# Reading mutations in a nanobody against an Arabidopsis TFIIS N-terminal domain

The target is a TFIIS N-terminal domain-containing protein from Arabidopsis.

Target sequence: MQKQEFLELFKAAQRAAKYASDENSPEVSRCIQFVKRLKEAPASLDCDVVVNTNSIGNGIRFLRDHKNPLIRSEAELLSDLWLKYLYATGRKQKSTDSV

Starting nanobody, numbered sequentially: QVQLQESGGGLVQAGGSLRLSCAASGTVYNILVMGWYRQAPGKEREFVATITRSGRTSYADSVKGRFTISRDNAKNTVYLQMNSLKPEDTAVYYCAVLMERPGGSIRLNAYWGQGTQVTVSS

A model of the two together, with the target as the first chain:
Amino acid sequence: MQKQEFLELFKAAQRAAKYASDENSPEVSRCIQFVKRLKEAPASLDCDVVVNTNSIGNGIRFLRDHKNPLIRSEAELLSDLWLKYLYATGRKQKSTDSV
Amino acid sequence: QVQLQESGGGLVQAGGSLRLSCAASGTVYNILVMGWYRQAPGKEREFVATITRSGRTSYADSVKGRFTISRDNAKNTVYLQMNSLKPEDTAVYYCAVLMERPGGSIRLNAYWGQGTQVTVSS
């Protein structure tokens, strides 16, 4: 999976979530399927996207704050995975260096 | 700017317990995930546990049933209760967070502390 494919898949997840309700539906299932595919991407790709793509924060906030609990849960698993990858690859900022 | 202050490390006998704490302070925004990682001498960094803002937890298999992660939302503080400690748990334990950074668009940054030493003697 390349960066552009990742970004299109992330957009597709958000689009499915936009039309999803708090009930089970095809839109919920599509969103969850897309997020699961993102979690299968190589760790280096997730790290590159999270560090270098400004729109990721808005997108994950939308999914994480969604009214549907299954979408919220899957988005939380994705962000948990991102922290694990960022720490493992050394792509993190030391807290004591902030201005 | 964000500061992570870790505390609670030390020397303990095998079978004993320790409680680690990590408080996030400074310009703290929405913290998506807080977690603990560890690194023993000569080994790669290892995931220990994470907790999300909603309270969902995840643990490494090697610590399940012995360690408990928890969070105090009012204090932006994460804890790691470590029970039934083994010599293999000896490591520097690092607190880490995934945080939103506001601006023209929302960015995500990971931050980590300086670490606290945990030594488990046999």

All structures and binding effects here are computed rather than measured.

## Trial 1

Problem: What do V97P, L98F and S105K do together in the binder's CDR3?

Solution: The variant is predicted to bind much worse. Binder Leu98 originally packs against target Ser79 and Leu83, but now no reliable pose emerges. Proline's rigidity or phenylalanine's bulk could be responsible, though no mutation is isolated.

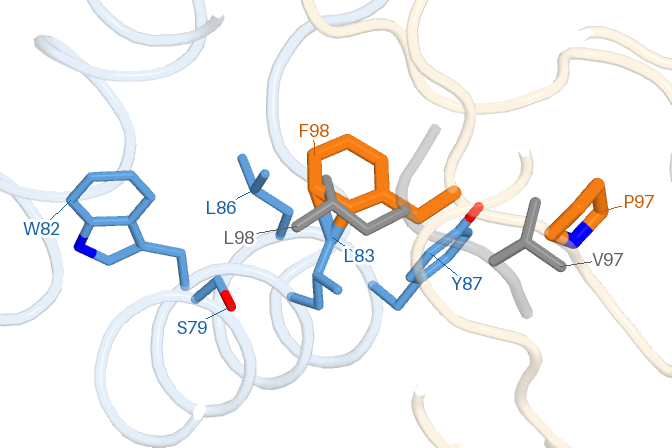
L98F and V97P near target Ser79 and Leu83, with old side chains gray, new ones orange and target residues blue. The close-ups each come from a single predicted structure, whose polar contacts are dashed; the text counts only contacts that most of the models share.

## Trial 2

Problem: How does R56L in CDR2 fare?

Solution: It is predicted to improve binding and becomes the running best. Arginine hydrogen-bonds to target Ser73 and rests on target Leu77. Leucine instead packs against Ser73, while binder Ser54 gains a backbone hydrogen bond to target Glu76. A compact side chain may let the loop settle against the helix.

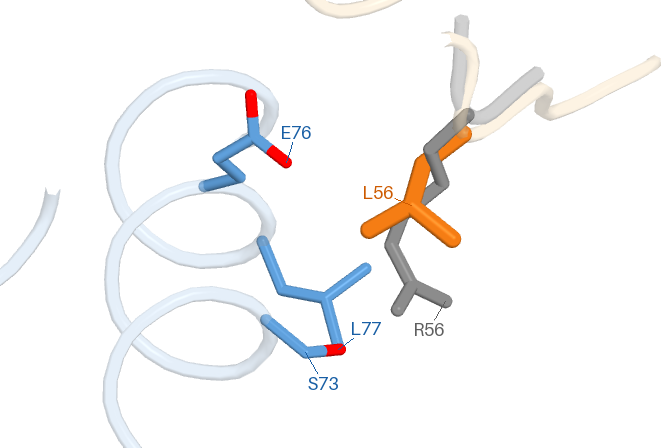
R56L beside target Ser73, Glu76 and Leu77.

## Trial 3

Problem: What about L56Y at the same position?

Solution: Tyrosine is predicted to bind worse than leucine. The ring only grazes target Ser73 and Glu76, and binder Ser54 loses its new bond, again suggesting a preference for something smaller.

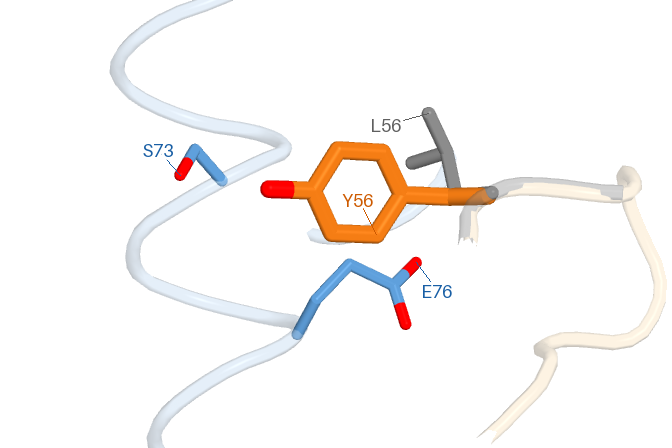
L56Y near target Ser73 and Glu76, with the old binder overlaid on the new pose.

## Trial 4

Problem: What follows from combining R53I, L98V and R107S?

Solution: The trio is predicted to impair binding severely, and the pose is uncertain. Removing binder Arg53 could ease repulsion from target Arg64. However, valine has less reach toward target Leu83, and binder Arg107 no longer offers its hydrogen bond to target Asn54.

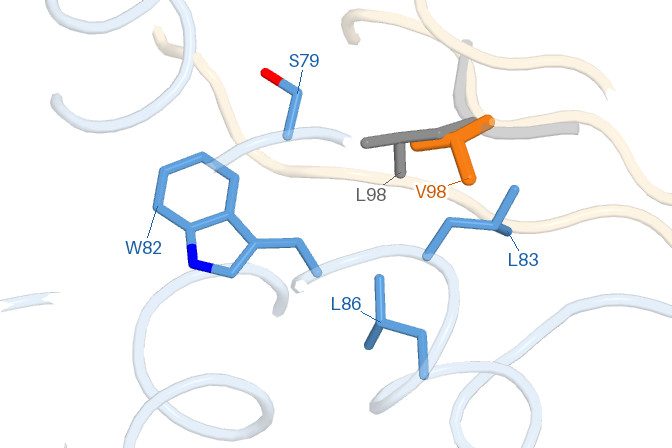
L98V overlaid on the earlier pose, near target Ser79 and Leu83.

## Trial 5

Problem: How do S54E, L98H and S105L affect the running best?

Solution: This design is predicted to bind worse, in a different pose. Binder Glu54 puts negative charge beside target Glu76, where serine hydrogen-bonded. Binder His98 meets target Tyr87 instead of Ser79 and Leu83, and binder Leu105 meets target Ile60 instead of Asn54. Their separate effects are unknown.

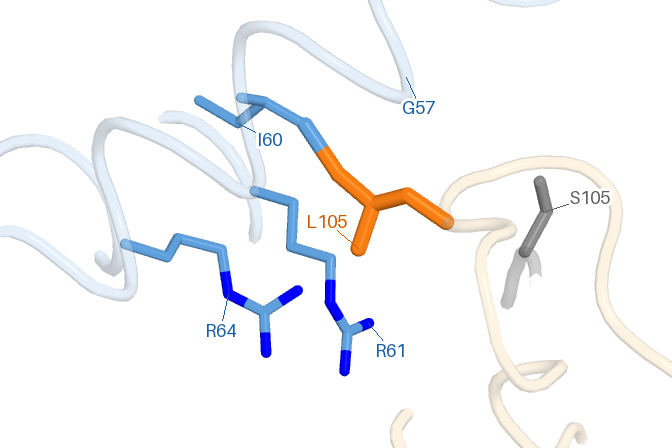
S105L near target Ile60 and Arg61, with the old binder overlaid on the new pose.

## Trial 6

Problem: What happens with A96H at the base of CDR3?

Solution: The mutation is predicted to impair binding greatly. Alanine lightly brushes target Leu83 and Tyr87, whereas histidine finds no lasting contact and the pose changes. There may be too little room for a ring.

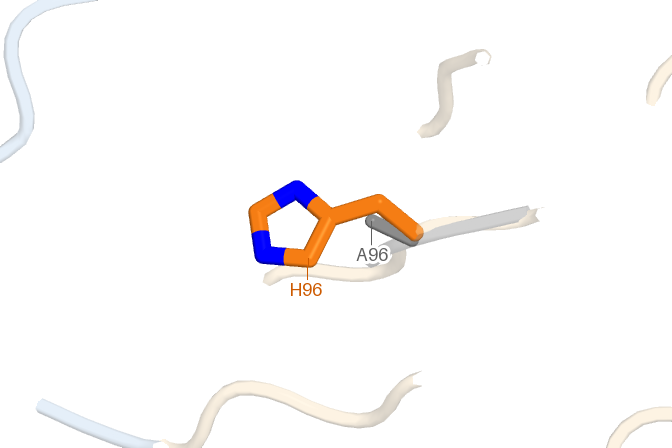
A96H with the old binder overlaid on the new pose, and no target residue close enough to draw.

## Trial 7

Problem: What does T52N do in CDR2?

Solution: Asparagine is predicted to bind far worse. Threonine both packs against and hydrogen-bonds to target Glu76, and the variant has no dependable pose. An amide can also donate hydrogen bonds, so geometry probably matters.

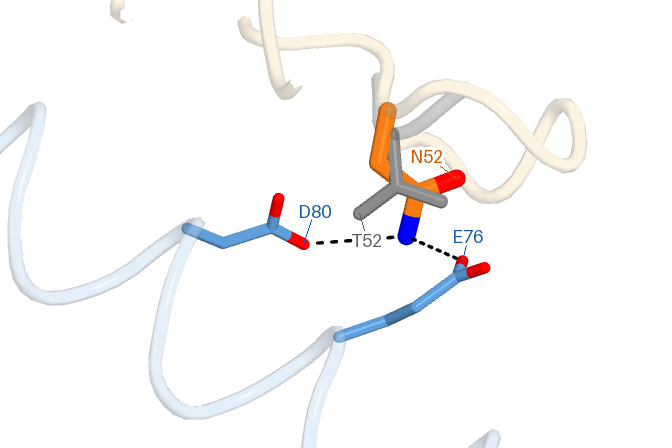
T52N beside target Glu76 and Asp80.

## Trial 8

Problem: How does Y111D, at the end of CDR3, compare?

Solution: It is predicted to bind much worse. Tyrosine lies against target Gln93 and Ser95, a broad contact that a short, charged aspartate is unlikely to reproduce. The variant cannot be placed with confidence.

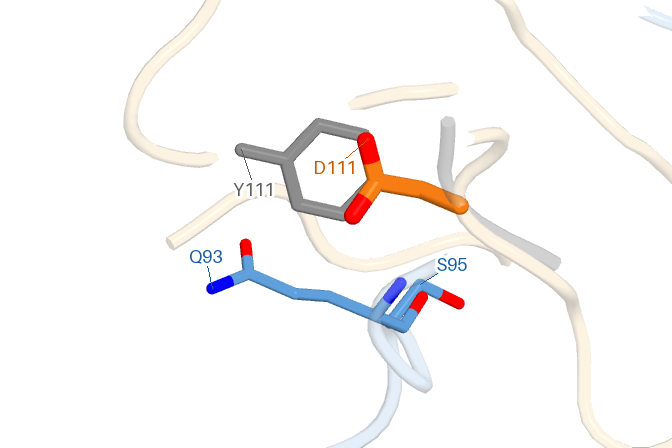
Y111D overlaid on the earlier pose, near target Gln93 and Ser95.

## Trial 9

Problem: What is the joint effect of L98P, I106V and L108N?

Solution: They are predicted to impair binding sharply, leaving no trustworthy pose. All three originals pack on target helices, with binder Leu108 against target Val50, Gly57, Ile60 and Trp82. Smaller or polar replacements plausibly cover these surfaces poorly.

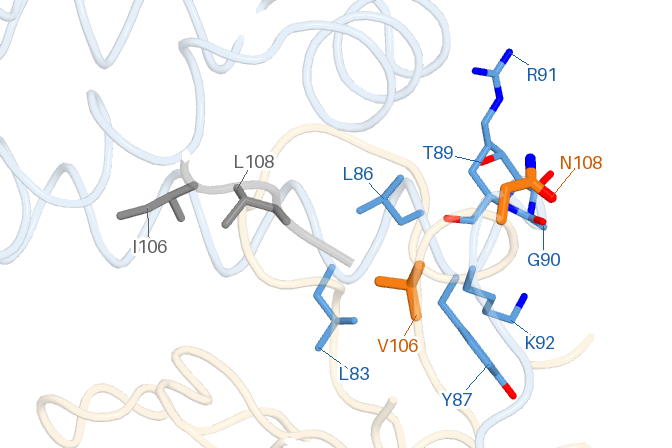
L108N and I106V overlaid on the earlier pose, with target Leu83, Leu86 and Tyr87.

## Trial 10

Problem: What does T52A change?

Solution: Alanine is predicted to bind far worse than threonine. It has no hydroxyl for target Glu76 and makes no stable contact. Binder Ser54 also loses its backbone bond and binder Leu56 its packing, suggesting that Thr52 anchors this loop.

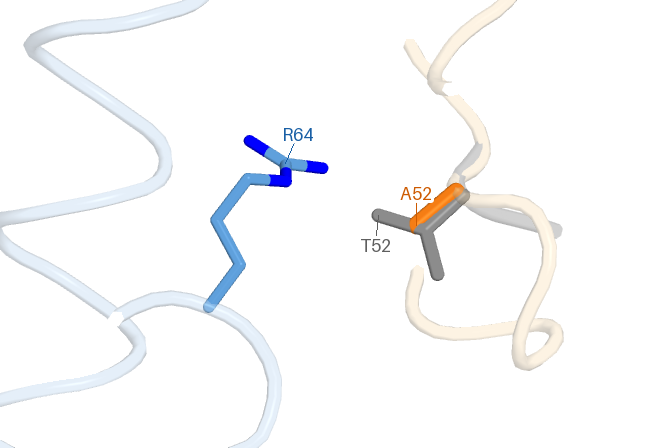
T52A with target Arg64, the old binder overlaid on the new pose.

## Trial 11

Problem: And T50E, nearby in CDR2?

Solution: This mutation is predicted to impair binding badly, with no convincing pose. Threonine hydrogen-bonds to target Asp80, and glutamate would probably repel that partner.

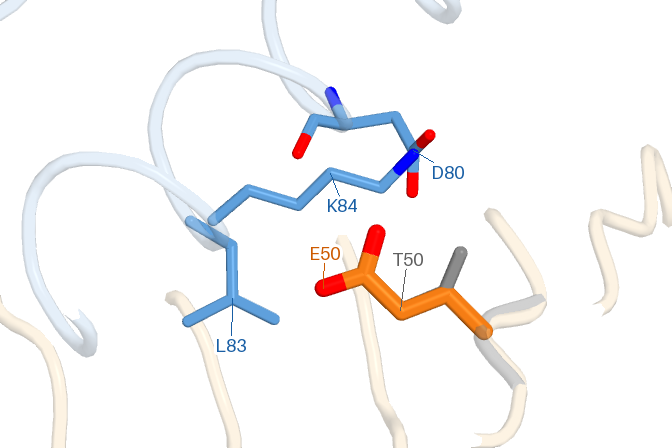
T50E overlaid on the earlier pose, near target Asp80 and Lys84.

## Trial 12

Problem: How does I106T in CDR3 fare?

Solution: The variant is predicted to bind worse. Threonine keeps the backbone pairing with target Gly57 and adds a hydrogen bond to the backbone of target Asn54. It loses isoleucine's packing on target Arg61 and backbone bond to target Asn58, apparently a poor trade.

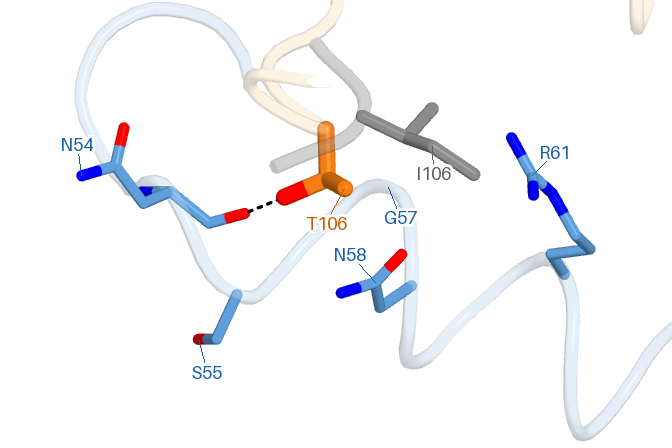
I106T beside target Asn54, Gly57, Asn58 and Arg61.

## Trial 13

Problem: What about I106P?

Solution: Proline is predicted to impair binding. It lacks a backbone NH, and both of isoleucine's backbone bonds vanish, leaving only glancing contact. Both replacements suggest that isoleucine's nonpolar bulk helps.

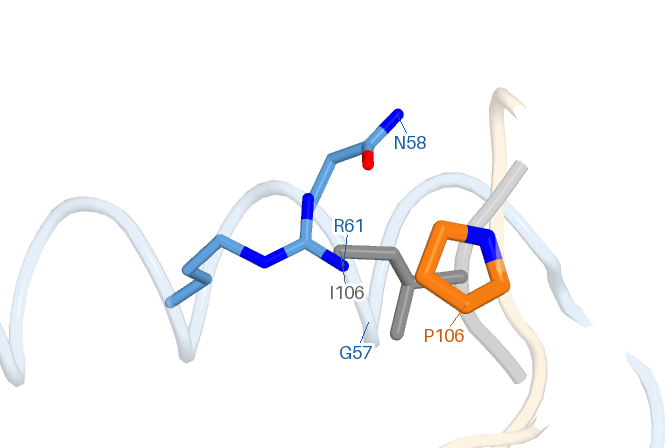
I106P beside target Gly57, Asn58 and Arg61.

## Trial 14

Problem: What does L108F do on its own?

Solution: It is predicted to bind much worse. Leucine nestles among target Val50, Gly57, Ile60 and Trp82, while the phenylalanine variant lacks a reliable pose. This hollow may not accommodate a rigid ring.

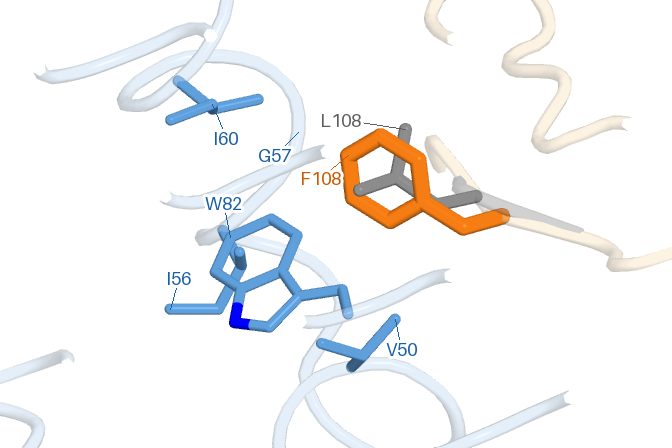
L108F among target Val50, Ile60 and Trp82.

## Trial 15

Problem: What happens when V97M, R107Y and Y111D arrive together?

Solution: The combination is predicted to bind better, and all three join Leu56 in the running best. Their own contacts explain little: binder Met97 grazes target Leu83 as valine did, Tyr107 loses arginine's bond to target Asn54, and Asp111 only brushes target Tyr87.

The pose shifts, however. Binder Ile106 gives up its backbone pairing with target Gly57 and packs on target Val50 and Trp82, while binder Leu108 now lies on target Leu86 and Tyr87. This repacking may explain the gain. Y111D alone is predicted to impair binding, so context evidently matters.

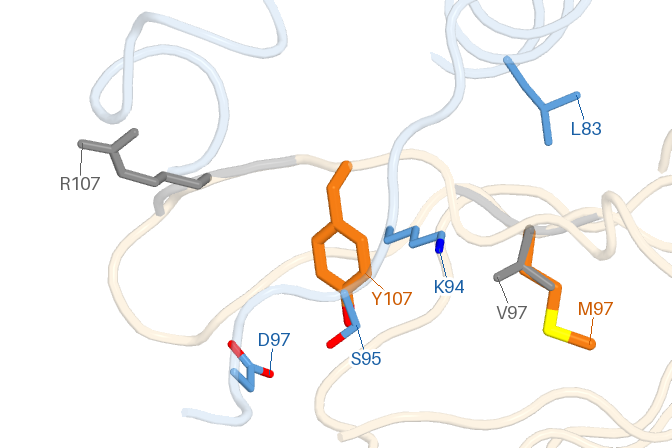
R107Y and V97M with target Leu83, Lys94 and Ser95, the old binder overlaid on the new pose.

## Trial 16

Problem: How do N30D, S105N and A110Y compare with this running best?

Solution: Together they are predicted to bind far worse. Binder Asp30 in CDR1 gains a salt bridge to target Arg64, Tyr110 adds packing on target Lys92, and position 105 stays peripheral. Yet binder Arg45 loses its hydrogen bond to target Tyr87, and binder Trp112 its packing there. The added ring may crowd them, though it is not tested alone.

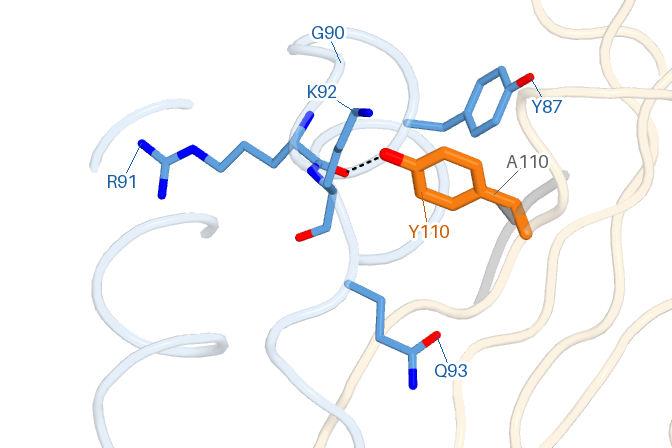
A110Y near target Tyr87 and Lys92.

## Trial 17

Problem: What does M34V do in CDR1?

Solution: Valine is predicted to impair binding substantially. Both residues just skim target Leu83, so direct contact does not explain it. Binder Arg53 loses a backbone bond to target Glu76, and binder Ile106 leaves target Trp82, hinting that methionine supports the loops from within.

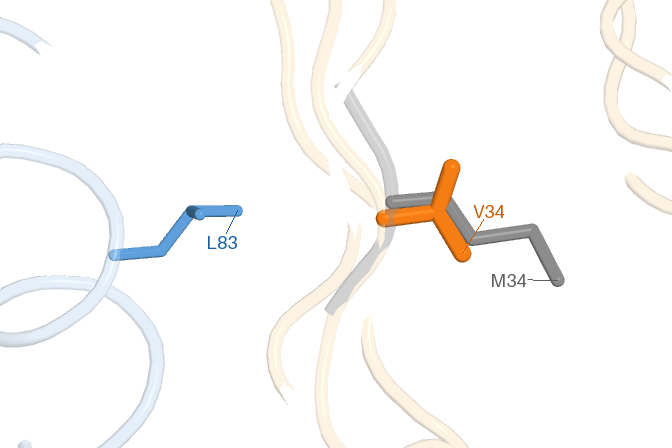
M34V near target Leu83.

## Trial 18

Problem: What is the effect of L108P?

Solution: The variant is predicted to bind much worse. The pose changes, and a backbone hydrogen bond to target Tyr87 replaces leucine's packing on target Leu86 and Tyr87. Proline may bend CDR3 out of register.

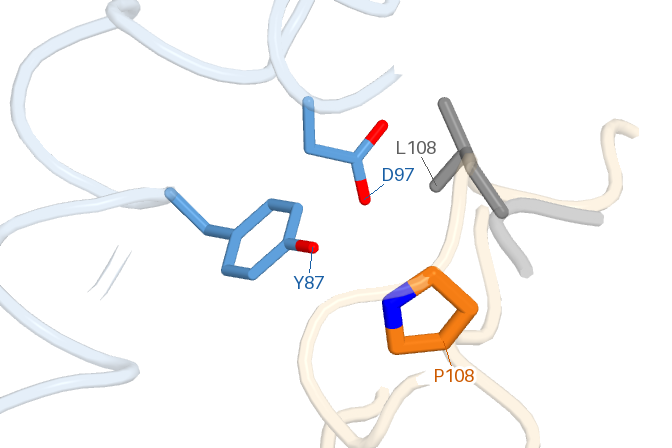
L108P near target Tyr87 and Asp97, with the old binder overlaid on the new pose.

## Trial 19

Problem: What do S54D, S105T and L108F do together?

Solution: The variant is predicted to bind about as well, so the running best stands. Binder Asp54 keeps the backbone bond to target Glu76 but swaps serine's side-chain bond for like charge, while Thr105 packs on target Asn54. Binder Phe108 covers target Leu86, Tyr87 and Arg91, perhaps a roomier site than in trial 14. Gains and losses may cancel.

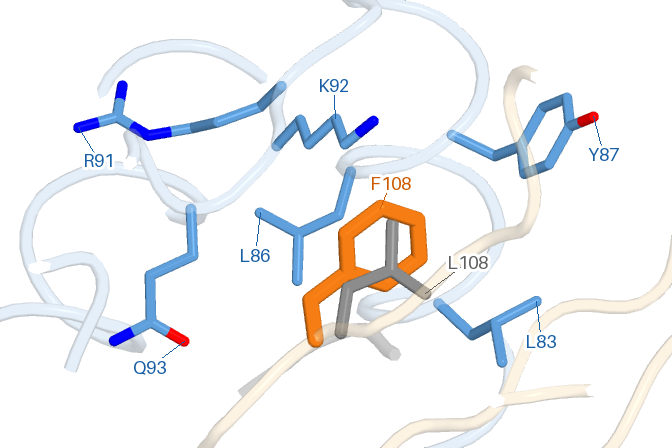
L108F near target Leu86, Tyr87 and Arg91.

## What the target wants

The overall best comes from trial 15, carries R56L, V97M, R107Y and Y111D, and is predicted to bind far better than the start.

Final sequence: QVQLQESGGGLVQAGGSLRLSCAASGTVYNILVMGWYRQAPGKEREFVATITRSGLTSYADSVKGRFTISRDNAKNTVYLQMNSLKPEDTAVYYCAMLMERPGGSIYLNADWGQGTQVTVSS

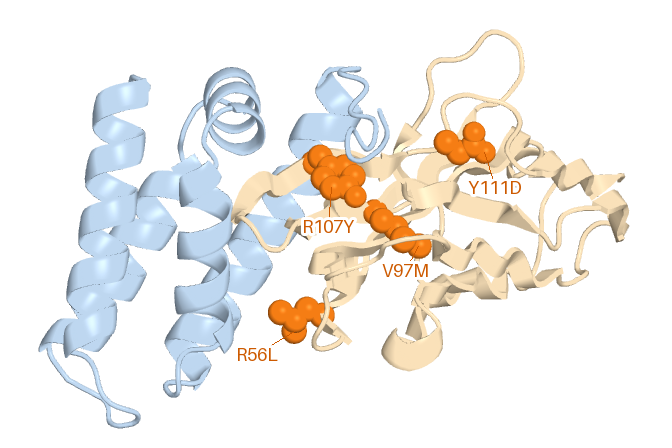
The final complex, with the target pale blue, the binder pale orange and mutated side chains as orange spheres.

The predictions favor small hydroxyl side chains facing the target's acidic Glu76 and Asp80: binder Thr50, Thr52 and Ser54. Beside them, position 56 does best with a compact leucine, which finally rests on target Leu77.

They also favor nonpolar packing along the helices. Binder Val33 and Leu98 cover target Leu83, Ile106 meets target Val50 and Trp82, and Leu108 meets target Leu86. Target Tyr87 is surrounded by small binder residues, Ala96 and Ala110, and by framework Tyr37, Arg45 and Trp112. Binder Glu100 supplies salt bridges to target Arg61 and Arg64, although that position is never varied.

The predictions argue against acid at binder position 50, rings at 56 and 96, proline at 106 or 108, and replacing Thr52 or Met34. Preferences at 108 and 111 appear to depend on the pose, so each is best judged together with the rest of CDR3.